The target was an ABM domain-containing protein from bacteria.

Target sequence: MKDQEITVVYKWTAKAEKGNELKAIYEQVEKQMKENEPGALRVDCFFNESTGVLLVLDLFKDSDALGFHLGTTAAGHFPELLQIAQPGPFLFCGEVPEQLQQAAIGMGLDATFAPKAFGFERSIV

Starting nanobody, numbered sequentially rather than by an antibody scheme: QLQLVESGGGLVQAGGSMRLSCAASRNVENYVVGWHRQAPGKQRELVAKIFVKYPYYADSVKGRFTISRDNTKNTVYLQMNSLKVEDTAVYYCAALRIGRGAEYWGQGTQVTVSS

Folding the sequences together gives this model.
Amino acid sequence: MKDQEITVVYKWTAKAEKGNELKAIYEQVEKQMKENEPGALRVDCFFNESTGVLLVLDLFKDSDALGFHLGTTAAGHFPELLQIAQPGPFLFCGEVPEQLQQAAIGMGLDATFAPKAFGFERSIV
Amino acid sequence: QLQLVESGGGLVQAGGSMRLSCAASRNVENYVVGWHRQAPGKQRELVAKIFVKYPYYADSVKGRFTISRDNTKNTVYLQMNSLKVEDTAVYYCAALRIGRGAEYWGQGTQVTVSS
Repeated sequence: MKDQEITVVYKWTAKAEKGNELKAIYEQVEKQMKENEPGALRVDCFFNESTGVLLVLDLFKDSDALGFHLGTTAAGHFPELLQIAQPGPFLFCGEVPEQLQQAAIGMGLDATFAPKAFGFERSIV
Repeated sequence: QLQLVESGGGLVQAGGSMRLSCAASRNVENYVVGWHRQAPGKQRELVAKIFVKYPYYADSVKGRFTISRDNTKNTVYLQMNSLKVEDTAVYYCAALRIGRGAEYWGQGTQVTVSS
């Protein structure tokens, strides 16, 4: 089950004085993912005020959830994001099919792909 | 430099079917390609789009419209079934290269649904 999951870790670096706008756009990205993408299992956004860097962790159920995200929410916001921030790098962790890898490269993303080698998850309540 | 040419529009009775075609001047496999429509006096709205093999549909057309692609012909299709008068609009093909933010539009094709 979880061996199909894909994690994408990436950043956006806001242009001068665009940090608040970057955060506001990503609040909408998160909202749209939560509402429209049941295969998006976790989204965490971390923002460094002094550098203008937004770090994002997306966890997808599988590669189909990743492909759906790229074609919908991501595609819808990329043009406006490019006006105010520099994308990348994008680190794709898990089993990403070659067709999606080629699509990410063809889109112009600074992308790195690595399948899972090992790891664990601890449940603490 | 990407050119998009729509075809297949026209007049159709409510409840009927119609297929639109969007022919691209080059390979668009790495683009999000889709259809938007604009009814008189309304804003242009997304109808359907496809990225790789992953389609998306607006709620108003889900279950009635199907988007598909033939990459050997650089063509994207919109099959419209169970047409309603409110589907009357100019339908535009659009292609977006996500990482570049580049967006290309066709000239549009009129679809008119009569009651």

All structures and binding outcomes here were computed predictions, and none was measured in an experiment.

## Candidate 1: P55→D

The predicted binding call for P55→D, in the binder's CDR2, was a loss. Proline and aspartate alike only grazed target F68. Elsewhere, binder V32 gained contact with target A75, and binder K53 formed a salt bridge to target D64. Those gains did not explain the drop, and the starting design remained the template for the next swap.

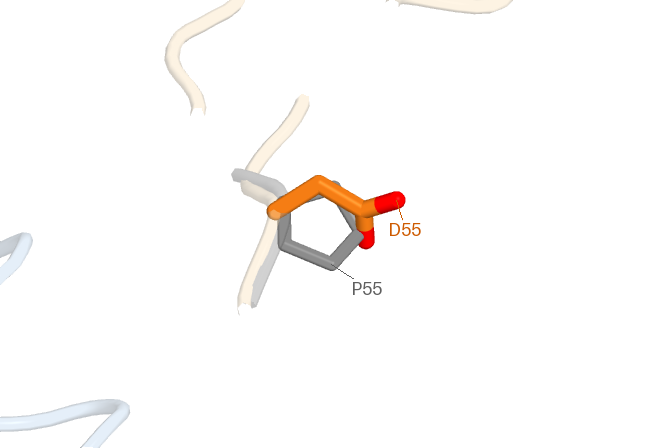
P55→D, with the old side chain gray and the new one orange; target residues, blue in close-ups, were too distant to be drawn here. Each close-up shows one of several predicted models, with close polar atoms joined by dashes; some don't hold up in repeat predictions, and the text doesn't count them.

## Candidate 2: V52→L

The binder was altered by V52→L in CDR2, and its modelled grip tightened. Leucine lay against target Q99, as valine had. Binder K53 gained a salt bridge to target D64, while binder N30 lost contact with target G106. The longer side chain may have fitted this helical surface better; the salt bridge alone was a doubtful explanation, having also appeared in candidate 1. L52 was carried forward.

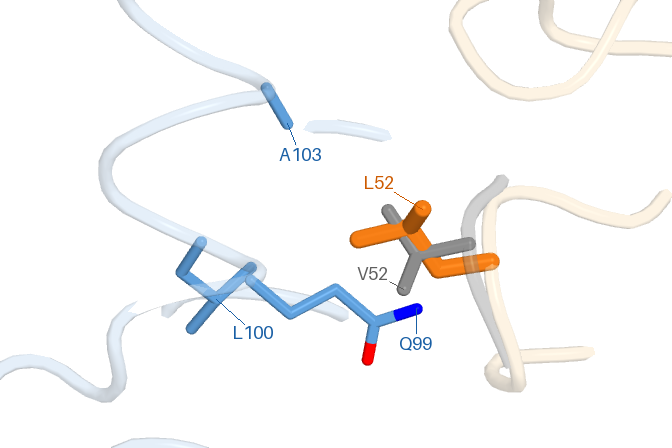
V52→L beside target Q99, L100 and A103.

## Candidate 3: Y54→Q

The Y54→Q variant, in CDR2, was predicted to be a far worse binder than the template. Glutamine kept tyrosine's hydrogen bond to target D64 and its contacts with D64, G67 and F68. Over in CDR3, however, binder G99 lost its backbone hydrogen bond to target M107. The broad aromatic ring may have seated the binder in a way that a flexible amide could not.

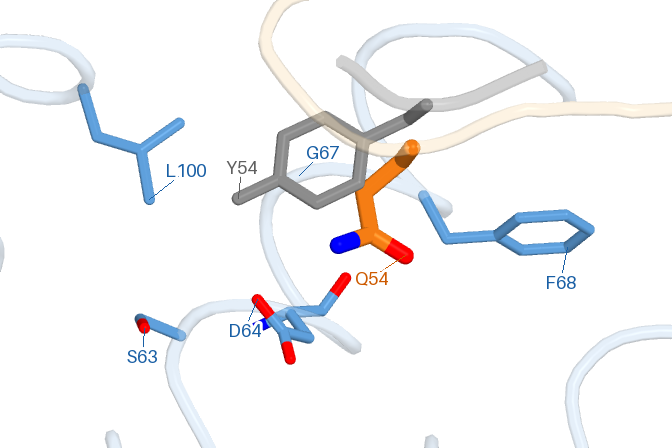
Y54→Q with target D64, G67 and F68.

## Candidate 4: F51→W

With F51→W in CDR2, computed affinity fell far below the template's. Phenylalanine had rested on target L70, G71 and M107. Tryptophan kept those neighbors and also reached G67, L100 and A103, but the backbone bond between binder G99 and target M107 disappeared. The larger ring plausibly propped the interface apart, so touching more of the target need not mean fitting it better.

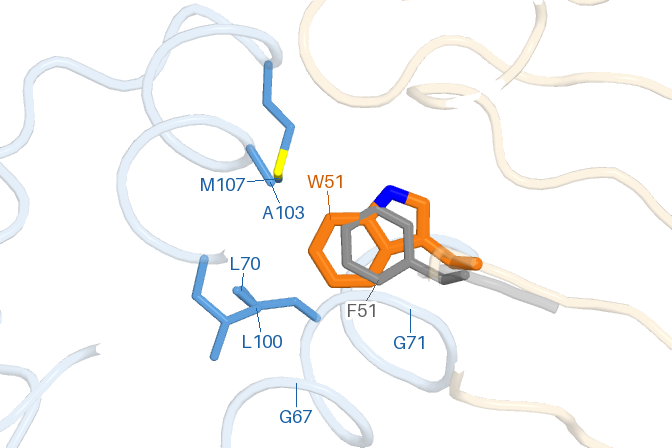
F51→W among target G67, L70, G71, L100, A103 and M107.

## Candidate 5: G99→V

For G99→V in CDR3, the prediction was a loss of binding. Glycine had made a backbone-to-backbone hydrogen bond with target M107. Valine traded it for nonpolar contact with target F78, M107 and L109. Glycine can adopt backbone angles that are costly for valine, and the loop may have needed that freedom to form the bond.

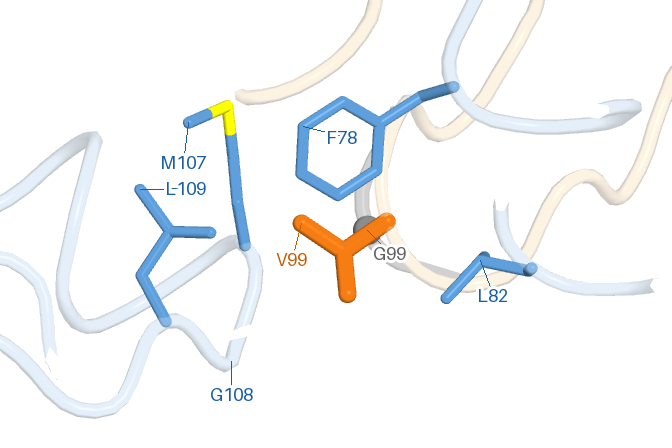
G99→V near target F78, M107 and L109.

## Candidate 6: F51→R

Swapping in F51→R greatly loosened the binder's predicted hold. Where phenylalanine had covered target L70, G71 and M107, the arginine variant could not be placed reliably, leaving no contacts to interpret. Burying a charge on that nonpolar patch was a likely cost. Together with the tryptophan result, this suggested that both size and hydrophobicity mattered here.

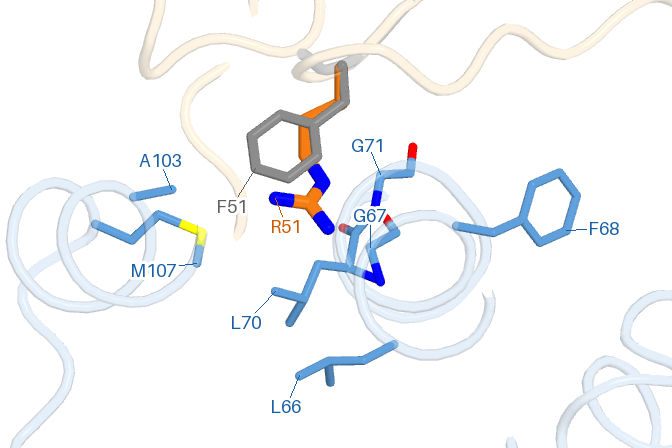
F51→R laid onto the earlier design's pose, with target L70, G71, A103 and M107.

## Candidate 7: R97→L

The CDR3 variant R97→L came out as a better predicted binder than the template. Arginine had hydrogen-bonded to the backbone of target G106, whereas leucine leaned on M107. Binder L52 also shifted from target Q99 to A103. Covering the methionine may have been worth more than a polar bond that had to compete with water. L97 joined L52 in the template.

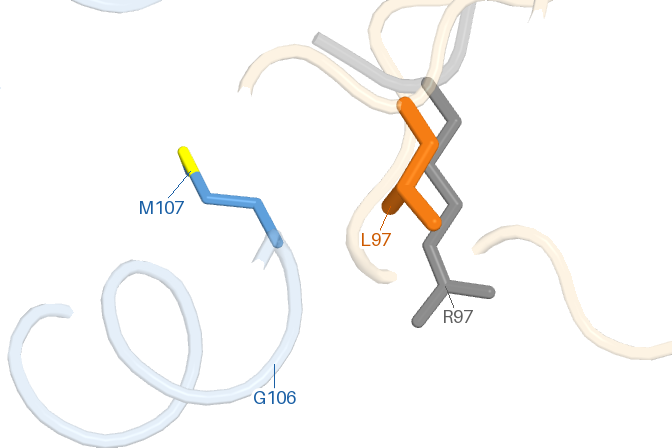
R97→L next to target G106 and M107.

## Candidate 8: L52→I

Relative to the new template, L52→I lowered the expected affinity. Leucine had touched target L100 and A103, while isoleucine touched Q99 and L100. Isoleucine and the original valine both branch right beside the backbone, and both fared worse than leucine. Branching farther out probably suited this stretch of helix better.

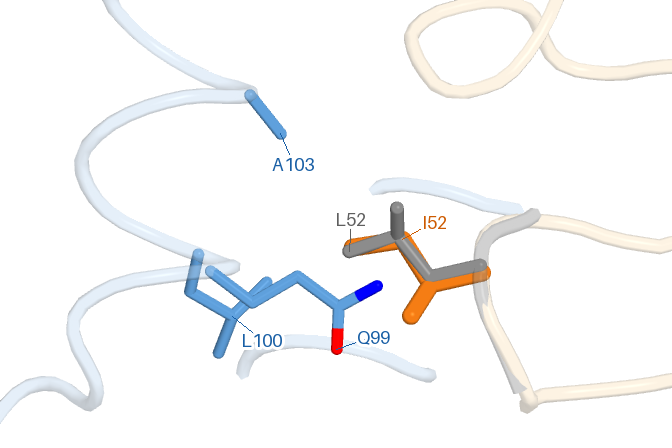
L52→I against target Q99, L100 and A103.

## Candidate 9: I98→V

The computed binding call for I98→V in CDR3 was a gain. Valine met target A75, F78 and M107 just as isoleucine had, staying hydrophobic with one carbon fewer. The unchanged contacts did not reveal why it did better. The template now carried L52, L97 and V98.

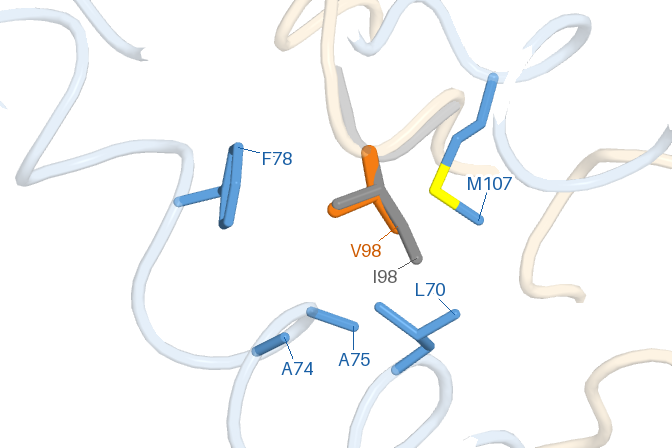
I98→V facing target A75, F78 and M107.

## Candidate 10: V98→M

Altering the binder by V98→M kept its modelled grip about as it was. Methionine retained valine's contacts with target A75, F78 and M107 and extended to L70 and A74. The site evidently had room for a longer nonpolar chain, though the cost of ordering flexible methionine may have offset the added contact. The template kept V98.

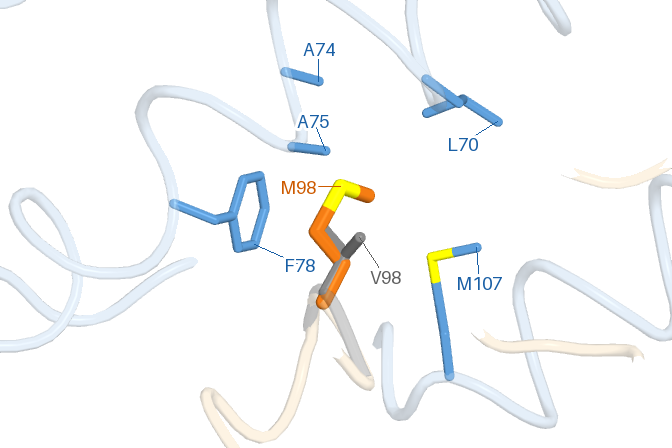
V98→M with target L70, A74, A75, F78 and M107.

## Candidate 11: N30→L

In CDR1, N30→L made a worse predicted binder than the template. Asparagine had sat against target G106. Leucine touched both G106 and A103, while binder F51 lost the contact it had with target A103 in the template. The new side chain may have competed for surface that F51 was already using.

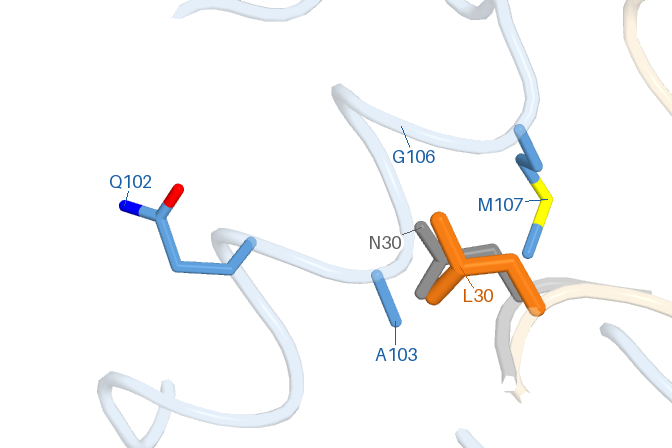
N30→L beside target A103 and G106.

## Candidate 12: L96→F

Next came L96→F in CDR3, which sharply lowered the computed affinity. Leucine had nestled against target A75 and P79, but phenylalanine found no consistent contact with the target. A rigid, flat ring was presumably a poor match for that spot, despite being hydrophobic too.

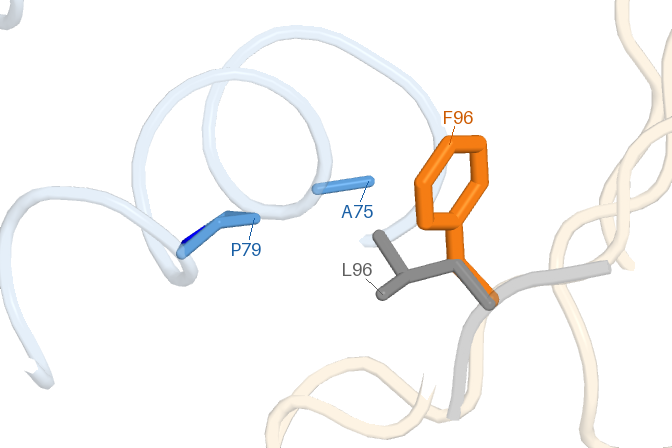
L96→F near target A75 and P79.

## Candidate 13: L96→M

The binding prediction for L96→M was a loss. Methionine preserved leucine's contacts with target A75 and P79, although binder R100 lost a backbone hydrogen bond to target M107. The penalty was milder than with phenylalanine, consistent with a flexible chain adapting better than a ring to a site that preferred leucine's shape.

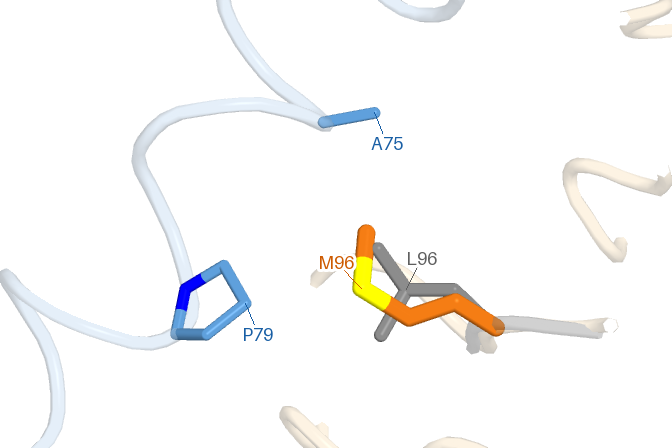
L96→M alongside target A75 and P79.

## Candidate 14: R100→I

After R100→I in CDR3, the predicted grip was essentially unchanged. Arginine had contacted target G108 and shared a backbone-to-backbone hydrogen bond with M107. Isoleucine merely brushed target L82, M107 and G108. That bond therefore looked dispensable, which also made its loss a weak explanation for candidate 13. R100 stayed in the template.

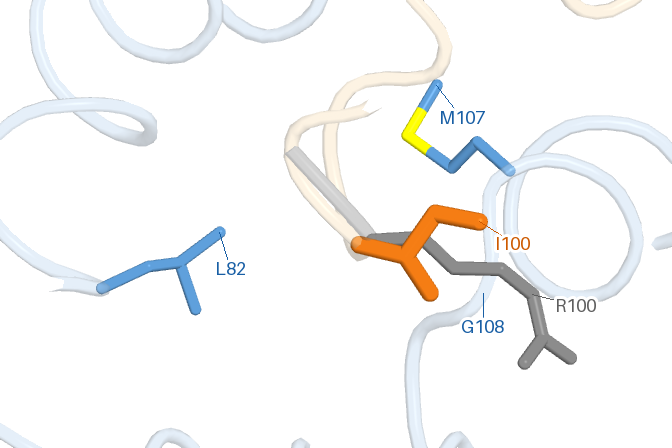
R100→I with target L82, M107 and G108.

## Candidate 15: N30→G

The N30→G variant was modelled as a much poorer binder than the template. Asparagine's contact with target G106 vanished, and glycine only skimmed M107. Removing the side chain may have both left a gap and made CDR1 floppier. Since leucine had also lost ground, a modest polar side chain appeared to suit this position.

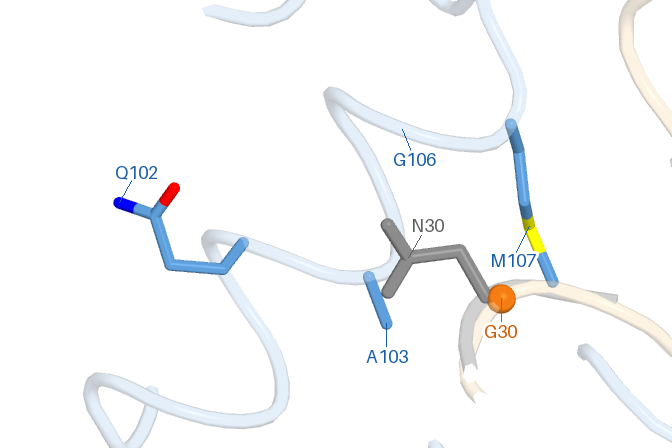
N30→G near target G106 and M107.

## Candidate 16: R100→K

With R100→K, expected affinity was neither appreciably raised nor lowered. Lysine kept the positive charge and the contact with target G108, but lacked the backbone bond to target M107. Uncharged isoleucine had done about as well, so neither charge nor bond seemed essential. The template was left alone.

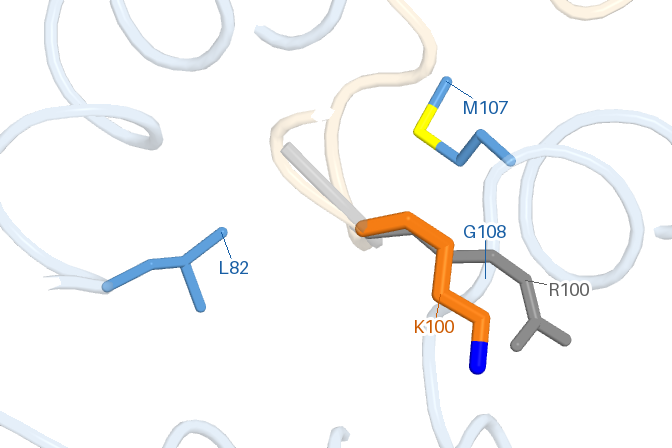
R100→K beside target L82, M107 and G108.

## Candidate 17: V98→D

The computed call for V98→D was a large loss of binding. Valine had been tucked against target A75, F78 and M107, whereas the aspartate variant yielded no trustworthy bound arrangement. Isoleucine, valine and methionine had all been accommodated here, so the likely problem was stripping water from a carboxylate in nonpolar surroundings.

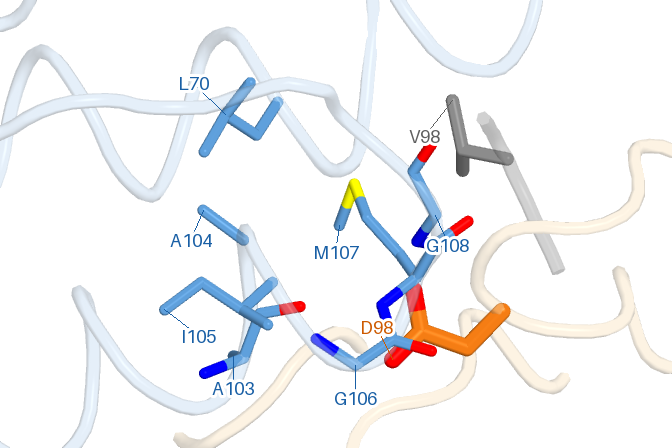
V98→D laid onto the earlier design's pose, with target L70, A103, G106 and M107.

## Candidate 18: Y54→N

The swap Y54→N loosened the modelled grip severely. Tyrosine had hydrogen-bonded to target D64 and lain across D64, G67 and F68; asparagine retained only the F68 contact. Glutamine had kept the hydrogen bond and still fared badly, so both results pointed toward a need for tyrosine's ring or reach.

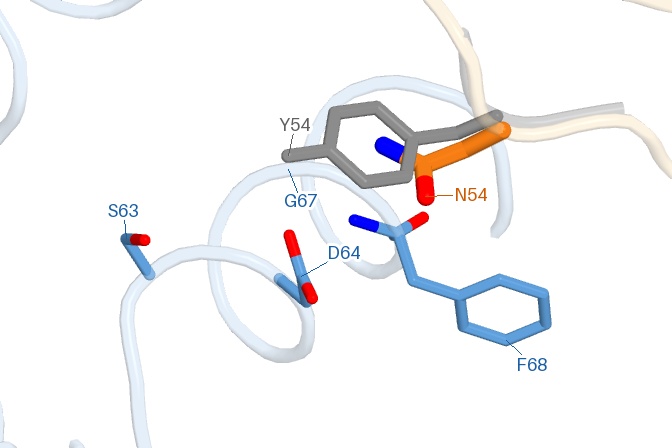
Y54→N with target S63, D64, G67 and F68.

## Candidate 19: V32→P

The CDR1 variant V32→P was predicted to bind far worse than the template. Valine had fitted against target G71 and A75, but with proline the complex could not be modelled with confidence. Proline restricts the backbone and removes its amide hydrogen, so it may have distorted the loop.

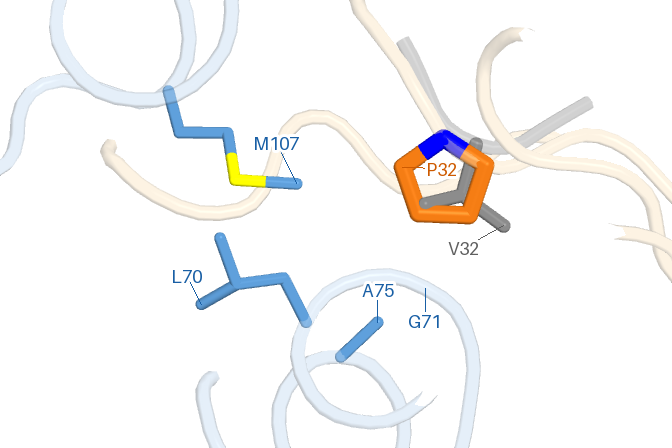
V32→P near target L70, G71, A75 and M107.

## The resulting design

The best design overall was candidate 9, combining V52→L, R97→L and I98→V. It was predicted to bind far better than the starting nanobody, with a confidently modelled interface.

Final sequence: QLQLVESGGGLVQAGGSMRLSCAASRNVENYVVGWHRQAPGKQRELVAKIFLKYPYYADSVKGRFTISRDNTKNTVYLQMNSLKVEDTAVYYCAALLVGRGAEYWGQGTQVTVSS

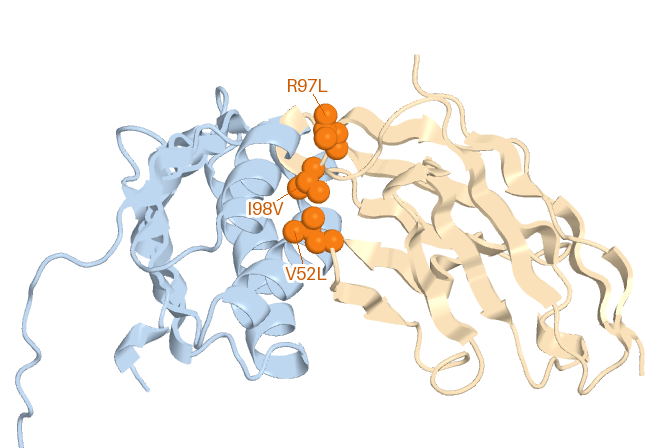
The whole final complex, with the target pale blue, the binder pale orange and the side chains that differ from the start as orange spheres.

Against this largely helical site, the predictions favored well-fitted hydrophobic side chains over sheer bulk. In CDR2, that meant phenylalanine at 51 against target L70, G71 and M107, and leucine at 52 along target Q99, L100 and A103. In CDR3, it meant leucine at 96 against target A75 and P79, leucine at 97 on target M107, and valine or methionine at 98 by target A75, F78 and M107.

Around that core, the predictions favored tyrosine at 54 for target D64 and F68, glycine at 99 for the backbone bond to target M107, asparagine at 30 beside target G106, and valine at 32 against target G71 and A75. Binder K49 bonded to the backbone of target T72, binder K53 paired with target D64, and binder Y56 touched target F68 and T72, but none was swapped, so their importance went untested. Binder position 100 accepted arginine, lysine or isoleucine.

The swaps to avoid, by these predictions, were above all a charge at 51 or 98, a bulkier aromatic at 51 or 96, an amide at 54, glycine at 30 and proline at 32. Leucine at 30, isoleucine at 52, aspartate at 55, methionine at 96 and valine at 99 were also disfavored, though less heavily.